# Tuning a minibinder helix against a phosphoesterase

The starting design was a 72-residue minibinder that laid its first helix across a patch of strands, loops and a little helix on its target, a phosphoesterase. The structures and binding outcomes here are all computed predictions, with no experimental measurements behind them.

Target sequence: MMSAKLKNKDNFLVGVISDTHGLLRPGIAKIFNGTDLIIHAGDVDRPNILEALREIAPVTAVRGNMDYGEWANKLPVTEIIEIGNVCLYMFHNPYQLDLDPGAAGFAAVINGHTHNPFVEKKNGVLFLNPGSAGPKRGDYPVTVSLLHIRGSDLDAQIIQMDE

Starting binder: QPASPKMLNAMIHLELKAAERAAAGDPPSYEDFLSNRLIELGREFPSPAFVEIVREILKGTGALAEFEKRLQ

Co-folded model of the target and the binder:
Amino acid sequence: MMSAKLKNKDNFLVGVISDTHGLLRPGIAKIFNGTDLIIHAGDVDRPNILEALREIAPVTAVRGNMDYGEWANKLPVTEIIEIGNVCLYMFHNPYQLDLDPGAAGFAAVINGHTHNPFVEKKNGVLFLNPGSAGPKRGDYPVTVSLLHIRGSDLDAQIIQMDE
Amino acid sequence: QPASPKMLNAMIHLELKAAERAAAGDPPSYEDFLSNRLIELGREFPSPAFVEIVREILKGTGALAEFEKRLQ
């Protein structure tokens, strides 16, 4: 049974993180403090990343293209996440989207892979990439996201971590 | 907690795409593959709404006839 607070709640806060590549930065716990759920869009690289995130909030994760080994084989390639009155669709590589997410009733599609943070609403569906929270690579910022869910209204914020 | 109608609808749409991928290059197996998967999904997530959601999504397709046959 999901916790009773999920049933009696109109607003949810979701921590969205991806492409950690074996690194979990110290600031994550403060940024994700008070989230109802953390979702990891893949390329975790080490299972201890998920264990550390679980100390903050419940975690669901999908398998990225760099996730190998027995622990990674237990991660689903895709995940449907129901929170309140919305369903989110999560998988690692955005170029593998092969359906119309609006027709399937998804309020959001969540991806990683590109390390390029962005938020875009198109045809009633929120497309979210939290960027990469892992080692800094080139000019890409180090980022995570907070996803606010208010009934059926979704709002995502990209949070830059590298300073 | 039982899967909501919204979650069942999403799961069924994903099964449609999985069946399309499995049947690529072998079209006669699409209805068999999909119908078996939907029966299994309905057993895993029992809901009074399940059958009606499947009927609405598959309305006007040959796959509906195969699903109805297996439901019996």

In the middle of the interface, the binder's Met7, Ala10 and Leu14 covered a hydrophobic surface formed by target Ile80, Tyr89, Leu99 and Phe106. Alongside, binder Asn9 and His13 met the target's Ala103 and Ala104. Both ends were polar: binder Ser4 and Lys6 hydrogen-bonded to target Glu82 and the Asn85 backbone, respectively, while binder Lys17 and Arg21 engaged target Asp98.

## The binding face of the first helix

In trial 1, mutating binder lysine 6 to valine left predicted binding about as it was. Lysine had rested against target Asn85 and hydrogen-bonded to its backbone. Valine's side chain cannot donate that bond, but it settled against target Cys87, as did binder Met7. The new packing may have offset the loss. The starting design remained the baseline, the design on which the next mutation was made.

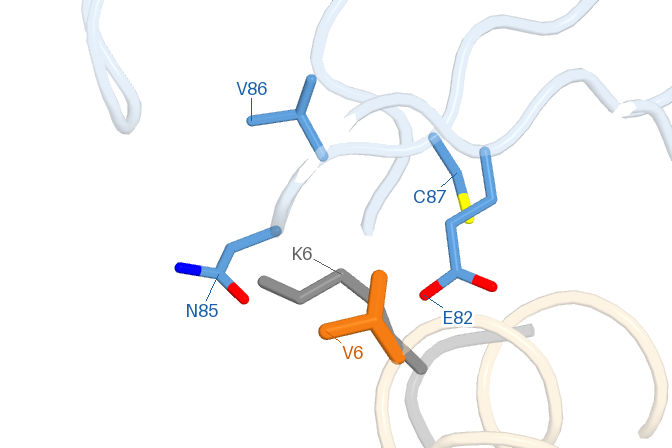
Lysine 6 to valine near target Glu82, Asn85, Val86 and Cys87, with the old side chain gray, the new one orange and target residues blue. In every panel, a dashed line is a polar contact in that particular model; the description keeps to bonds found in a majority of the models.

The leucine 14 to phenylalanine variant of trial 2 showed reduced predicted binding and was dropped. Leucine had nestled among target Ile80, Tyr89 and Leu99, whereas the variant could not be placed reliably. Phenylalanine is also hydrophobic, so the likely difficulty was fitting a larger, rigid ring into that space.

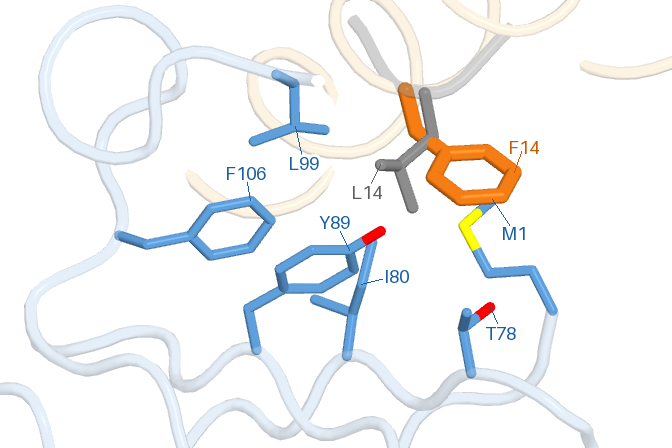
Leucine 14 to phenylalanine among target Ile80, Tyr89, Leu99 and Phe106.

Carrying histidine 13 to glutamate in trial 3, the binder formed a weaker modelled interaction than the baseline, which stayed in place. Histidine had lain against target Ala103 and Ala104. No dependable pose emerged for glutamate, but two alanine methyl groups would offer a carboxylate little in return for the water it sheds.

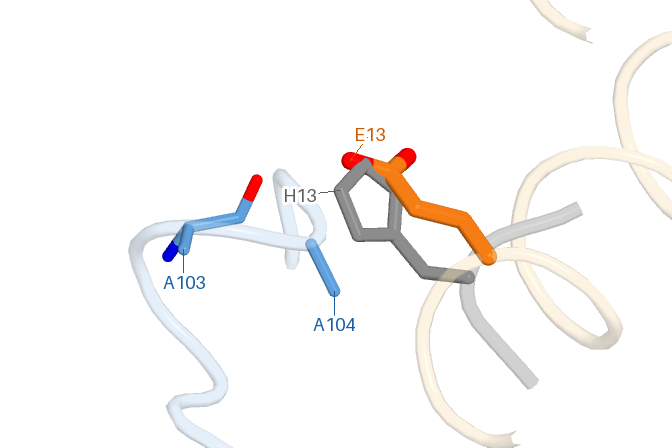
Histidine 13 to glutamate, overlaid on the earlier pose beside target Ala103 and Ala104.

Trial 4 combined serine 4 to arginine with asparagine 9 to leucine, and the predicted effect was to weaken binding. Ser4, in the loop before the helix, had hydrogen-bonded to target Glu82, and Asn9 to the backbone of target Ala104. Leucine has no side-chain donor, and arginine may have been too long to replace serine despite its suitable charge. The variant's placement was uncertain, neither mutation could be singled out, and neither was kept.

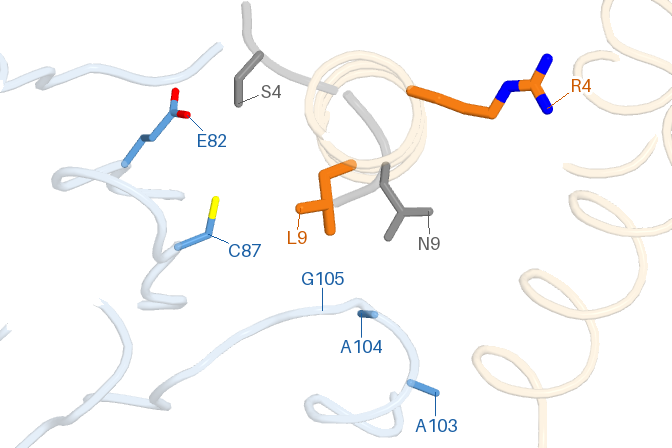
Serine 4 to arginine and asparagine 9 to leucine, with target Glu82, Cys87, Ala103 and Ala104.

## Over the target's Ile80 and Phe106

The trial 5 variant, with methionine 7 to glutamate and alanine 10 to phenylalanine, showed reduced computed binding and was set aside. Both original residues had touched target Ile80, and Ala10 also met Phe106. Without a trustworthy new pose, there are two plausible explanations: a charge placed against a hydrophobic surface, and a ring forced into space that had held a methyl group.

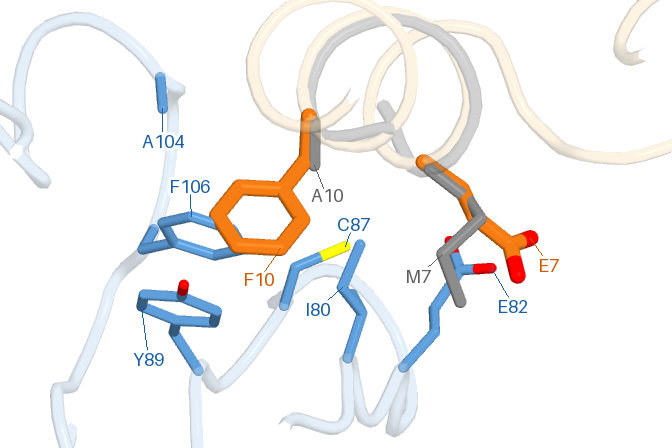
Methionine 7 to glutamate and alanine 10 to phenylalanine, overlaid on the earlier pose near target Ile80, Glu82 and Phe106.

With alanine 10 to methionine and lysine 17 to asparagine in trial 6, the binder was predicted to hold the target more weakly than the baseline. It found no well-defined position, and the pair was discarded. Even flexible methionine may have crowded target Ile80 and Phe106. Asparagine, meanwhile, lacks the reach and charge of the lysine that had lain along target Asp98 and Leu99 and bonded to the Asp98 backbone.

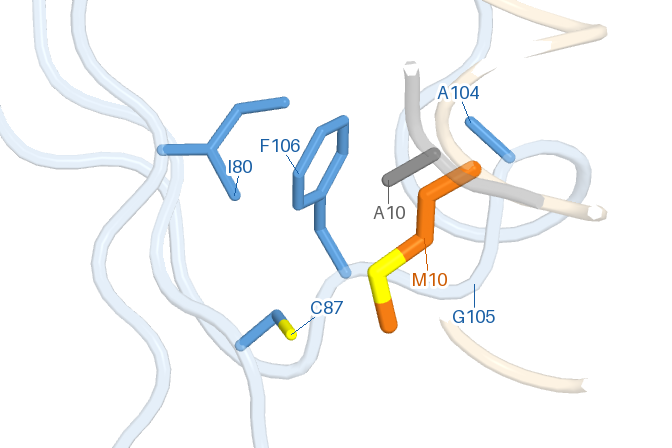
Alanine 10 to methionine beside target Ile80, Cys87, Ala104 and Phe106.

What lysine 6 to glutamate and alanine 10 to tyrosine did in trial 7 was weaken predicted binding, so the baseline stood. The new contacts could not be established. Glutamate cannot replace lysine's hydrogen bond to the target's Asn85 backbone, and tyrosine needs far more room over target Ile80 and Phe106. All three larger residues at position 10 had fared worse, which suggests a tight fit, although each came with a second mutation.

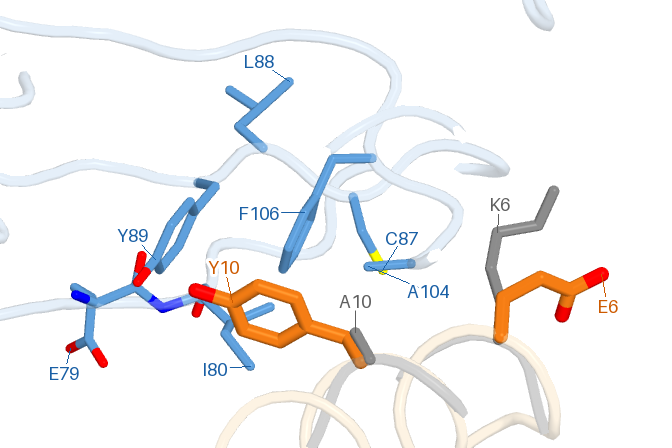
Lysine 6 to glutamate and alanine 10 to tyrosine, overlaid on the earlier pose with target Ile80, Cys87, Tyr89 and Phe106.

## Around the target's Asn85 and Asp98 loops

The lysine 6 to arginine variant of trial 8 showed improved predicted binding and became the baseline. Arginine preserved the hydrogen bond to the target's Asn85 backbone and extended its packing from Asn85 to Val86 and Cys87. Valine had reached Cys87 at the expense of that bond. Arginine, with its long chain and flat, hydrogen-donating tip, managed both, which probably explains the gain.

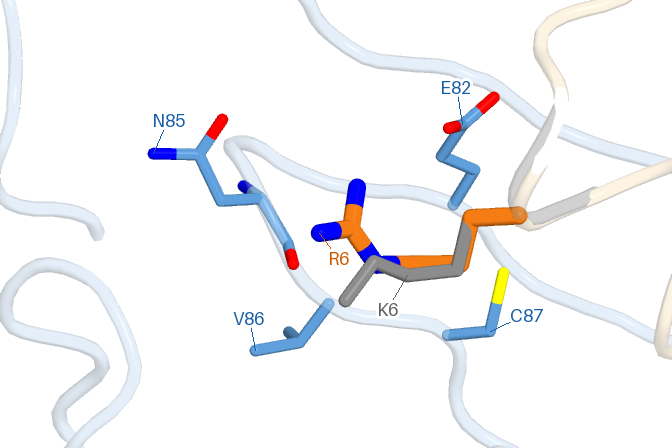
Lysine 6 to arginine beside target Glu82, Asn85, Val86 and Cys87.

Carrying lysine 17 to isoleucine and arginine 21 to leucine, the trial 9 binder formed a far weaker modelled interaction than the baseline and was not kept. Lys17 had lain against target Asp98 and Leu99, and Arg21 had made a salt bridge with Asp98. The variant had no reliable pose. Removing both positive charges presumably left the aspartate facing hydrocarbon with no partner.

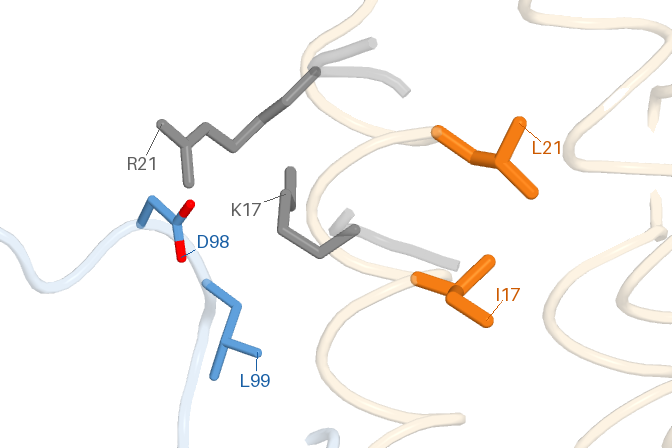
Lysine 17 to isoleucine and arginine 21 to leucine, overlaid on the earlier pose by target Asp98 and Leu99.

In trial 10, leucine 14 to valine together with arginine 21 to lysine strengthened predicted binding, and both were carried forward. Valine still met target Tyr89 and Leu99 but exchanged Ile80 for Phe106, while lysine retained the salt bridge to target Asp98. Binder Ala10 and Met11 picked up packing against Ile80, and Lys17 lost its bond to the Asp98 backbone. The smaller residue at 14 may have let the helix seat better, though the two mutations were never tested apart.

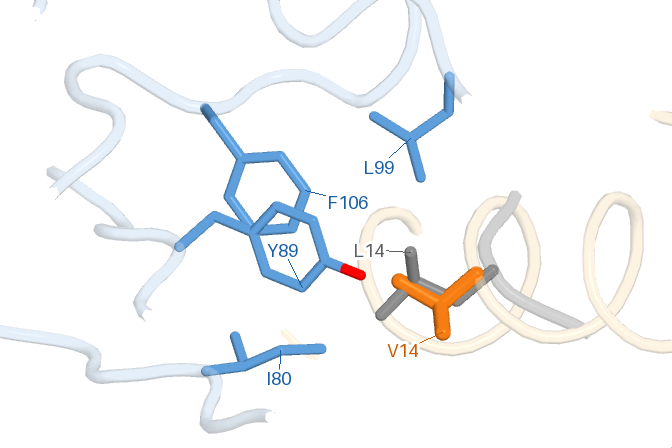
Leucine 14 to valine among target Ile80, Tyr89, Leu99 and Phe106.

## The flanks of the hydrophobic patch

The trial 11 variant, methionine 7 to tyrosine plus asparagine 9 to tyrosine, showed improved computed binding and took over as the baseline. Tyr7 lay against target Ile80 and Glu82, as methionine had in the preceding baseline. Tyr9 replaced asparagine's hydrogen bond to the target's Ala104 backbone with one to the Ala103 backbone, and also leaned on Ala104. Tyrosine offers a broad ring with a polar tip, which plausibly suits these partly polar edges.

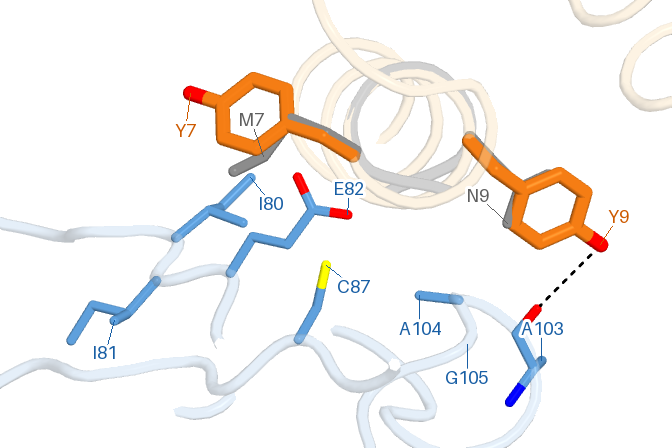
Methionine 7 to tyrosine and asparagine 9 to tyrosine, with target Ile80, Glu82, Ala103 and Ala104.

With tyrosine 7 to phenylalanine and tyrosine 9 to isoleucine in trial 12, the predicted interaction was far weaker than the baseline's. Phe7 kept target Ile80 and Glu82 and added target Ser3, and binder His13 gained packing against Ala103. Ile9, however, lost the backbone hydrogen bond and only grazed target Ala104. The contacts point to position 9 as the main cost, though a role for the Tyr7 hydroxyl cannot be excluded. Both tyrosines stayed.

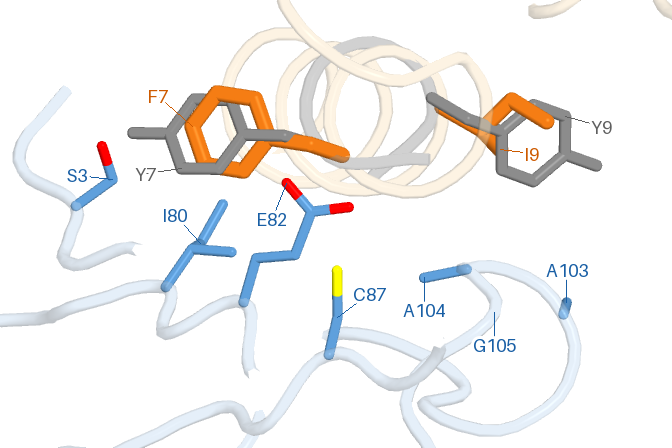
Tyrosine 7 to phenylalanine and tyrosine 9 to isoleucine, with target Ser3, Ile80, Glu82, Ala103 and Ala104.

Trial 13 paired alanine 10 to glycine with methionine 11 to phenylalanine, which sharply weakened predicted binding. Ala10 had fitted against target Ile80 and Phe106, while Met11 only brushed Ile80. The variant could not be positioned with confidence and was dropped. Glycine removes the packing methyl group and tends to destabilize helices, and the neighbouring ring may have added crowding.

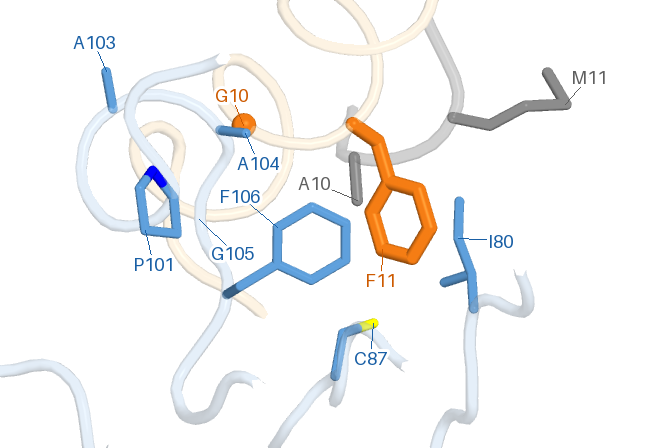
Alanine 10 to glycine and methionine 11 to phenylalanine, overlaid on the earlier pose near target Ile80, Ala104 and Phe106.

## The binder's loops and the ends of the interface

The trial 14 variant, combining alanine 23 to tyrosine, alanine 24 to glycine and phenylalanine 45 to leucine, showed improved predicted binding, and all three mutations entered the baseline. These binder loop positions made no lasting contact with the target before or after. The only addition was binder Tyr9 reaching target Gly105. An indirect effect on the binder's shape is possible, but the contacts do not really explain the gain.

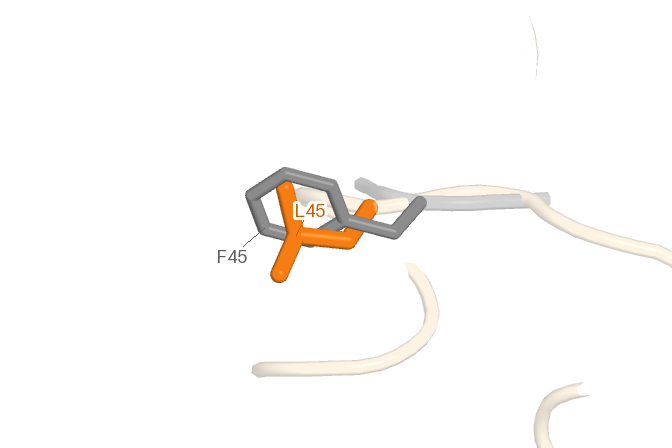
Phenylalanine 45 to leucine, with no target residue near enough to be drawn.

Carrying lysine 17 to glutamate in trial 15, the binder formed a far weaker computed interaction than the baseline, so lysine was retained. Even without its earlier hydrogen bond, Lys17 had still lain along target Asp98 and Leu99. The variant gave no dependable pose, but repulsion between glutamate and Asp98 is the natural inference. As a lone mutation, this tied the loss directly to position 17.

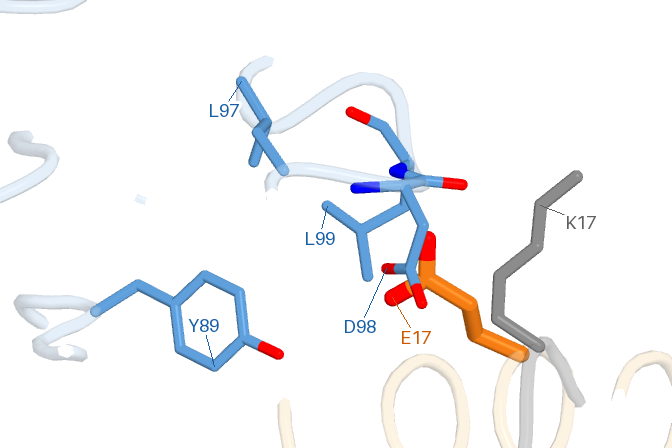
Lysine 17 to glutamate, overlaid on the earlier pose beside target Tyr89, Leu97, Asp98 and Leu99.

In trial 16, the predicted effect of arginine 6 to glutamine with tyrosine 30 to glutamine was to weaken binding, and neither was adopted. In this baseline, Arg6 also formed a salt bridge with target Glu82. Glutamine kept the bond to the target's Asn85 backbone and the contacts with Val86 and Cys87, but lost the salt bridge and the packing against Asn85. Those losses are the likelier cause. Position 30, in the binder's second helix, had no consistent target contact either way, though it could have affected the fold.

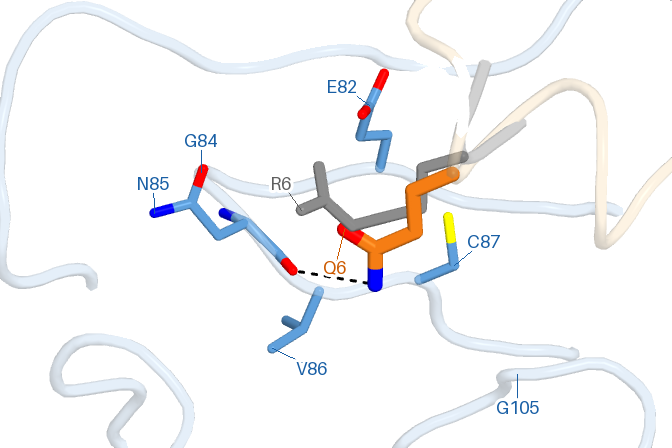
Arginine 6 to glutamine beside target Glu82, Asn85, Val86 and Cys87.

## The interface as a whole

The best design came from trial 14 and was predicted to bind far better than the start, with a confidently modelled interface. Its new residues were Arg6, Tyr7, Tyr9, Val14, Lys21, Tyr23, Gly24 and Leu45.

Final binder: QPASPRYLYAMIHVELKAAEKAYGGDPPSYEDFLSNRLIELGRELPSPAFVEIVREILKGTGALAEFEKRLQ

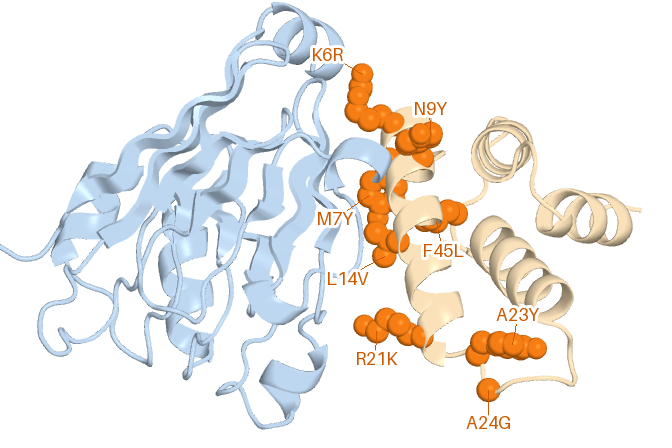
The final complex, with the target pale blue, the binder pale orange and the side chains that differ from the start as orange spheres.

Against this target, the predictions favor a helix with a compact hydrophobic centre and positive charge at both ends. In the centre, that means binder Ala10 against target Ile80 and Phe106, Met11 beside Ile80, and a modest aliphatic residue such as Val14 against Tyr89 and Phe106. At one end, they favor Arg6 spanning target Glu82 and Asn85 through Cys87, with Ser4 also bonding to Glu82. At the other, they favor basic residues at 17 and 21 around target Asp98. On the flanks, they favor rings with polar groups: Tyr7 over target Ile80 and Glu82, and Tyr9 and His13 covering Ala104 while bonding to the Ala103 backbone.

The clearest things to avoid, each tested alone, are phenylalanine at 14 and glutamate at 13 or 17. With less certainty, because the mutations came in pairs, the predictions also disfavor glycine or bulky residues at 10, aliphatic residues at 9, acidic residues at 6 or 7, and giving up the positive charges that face the target's Glu82 and Asp98.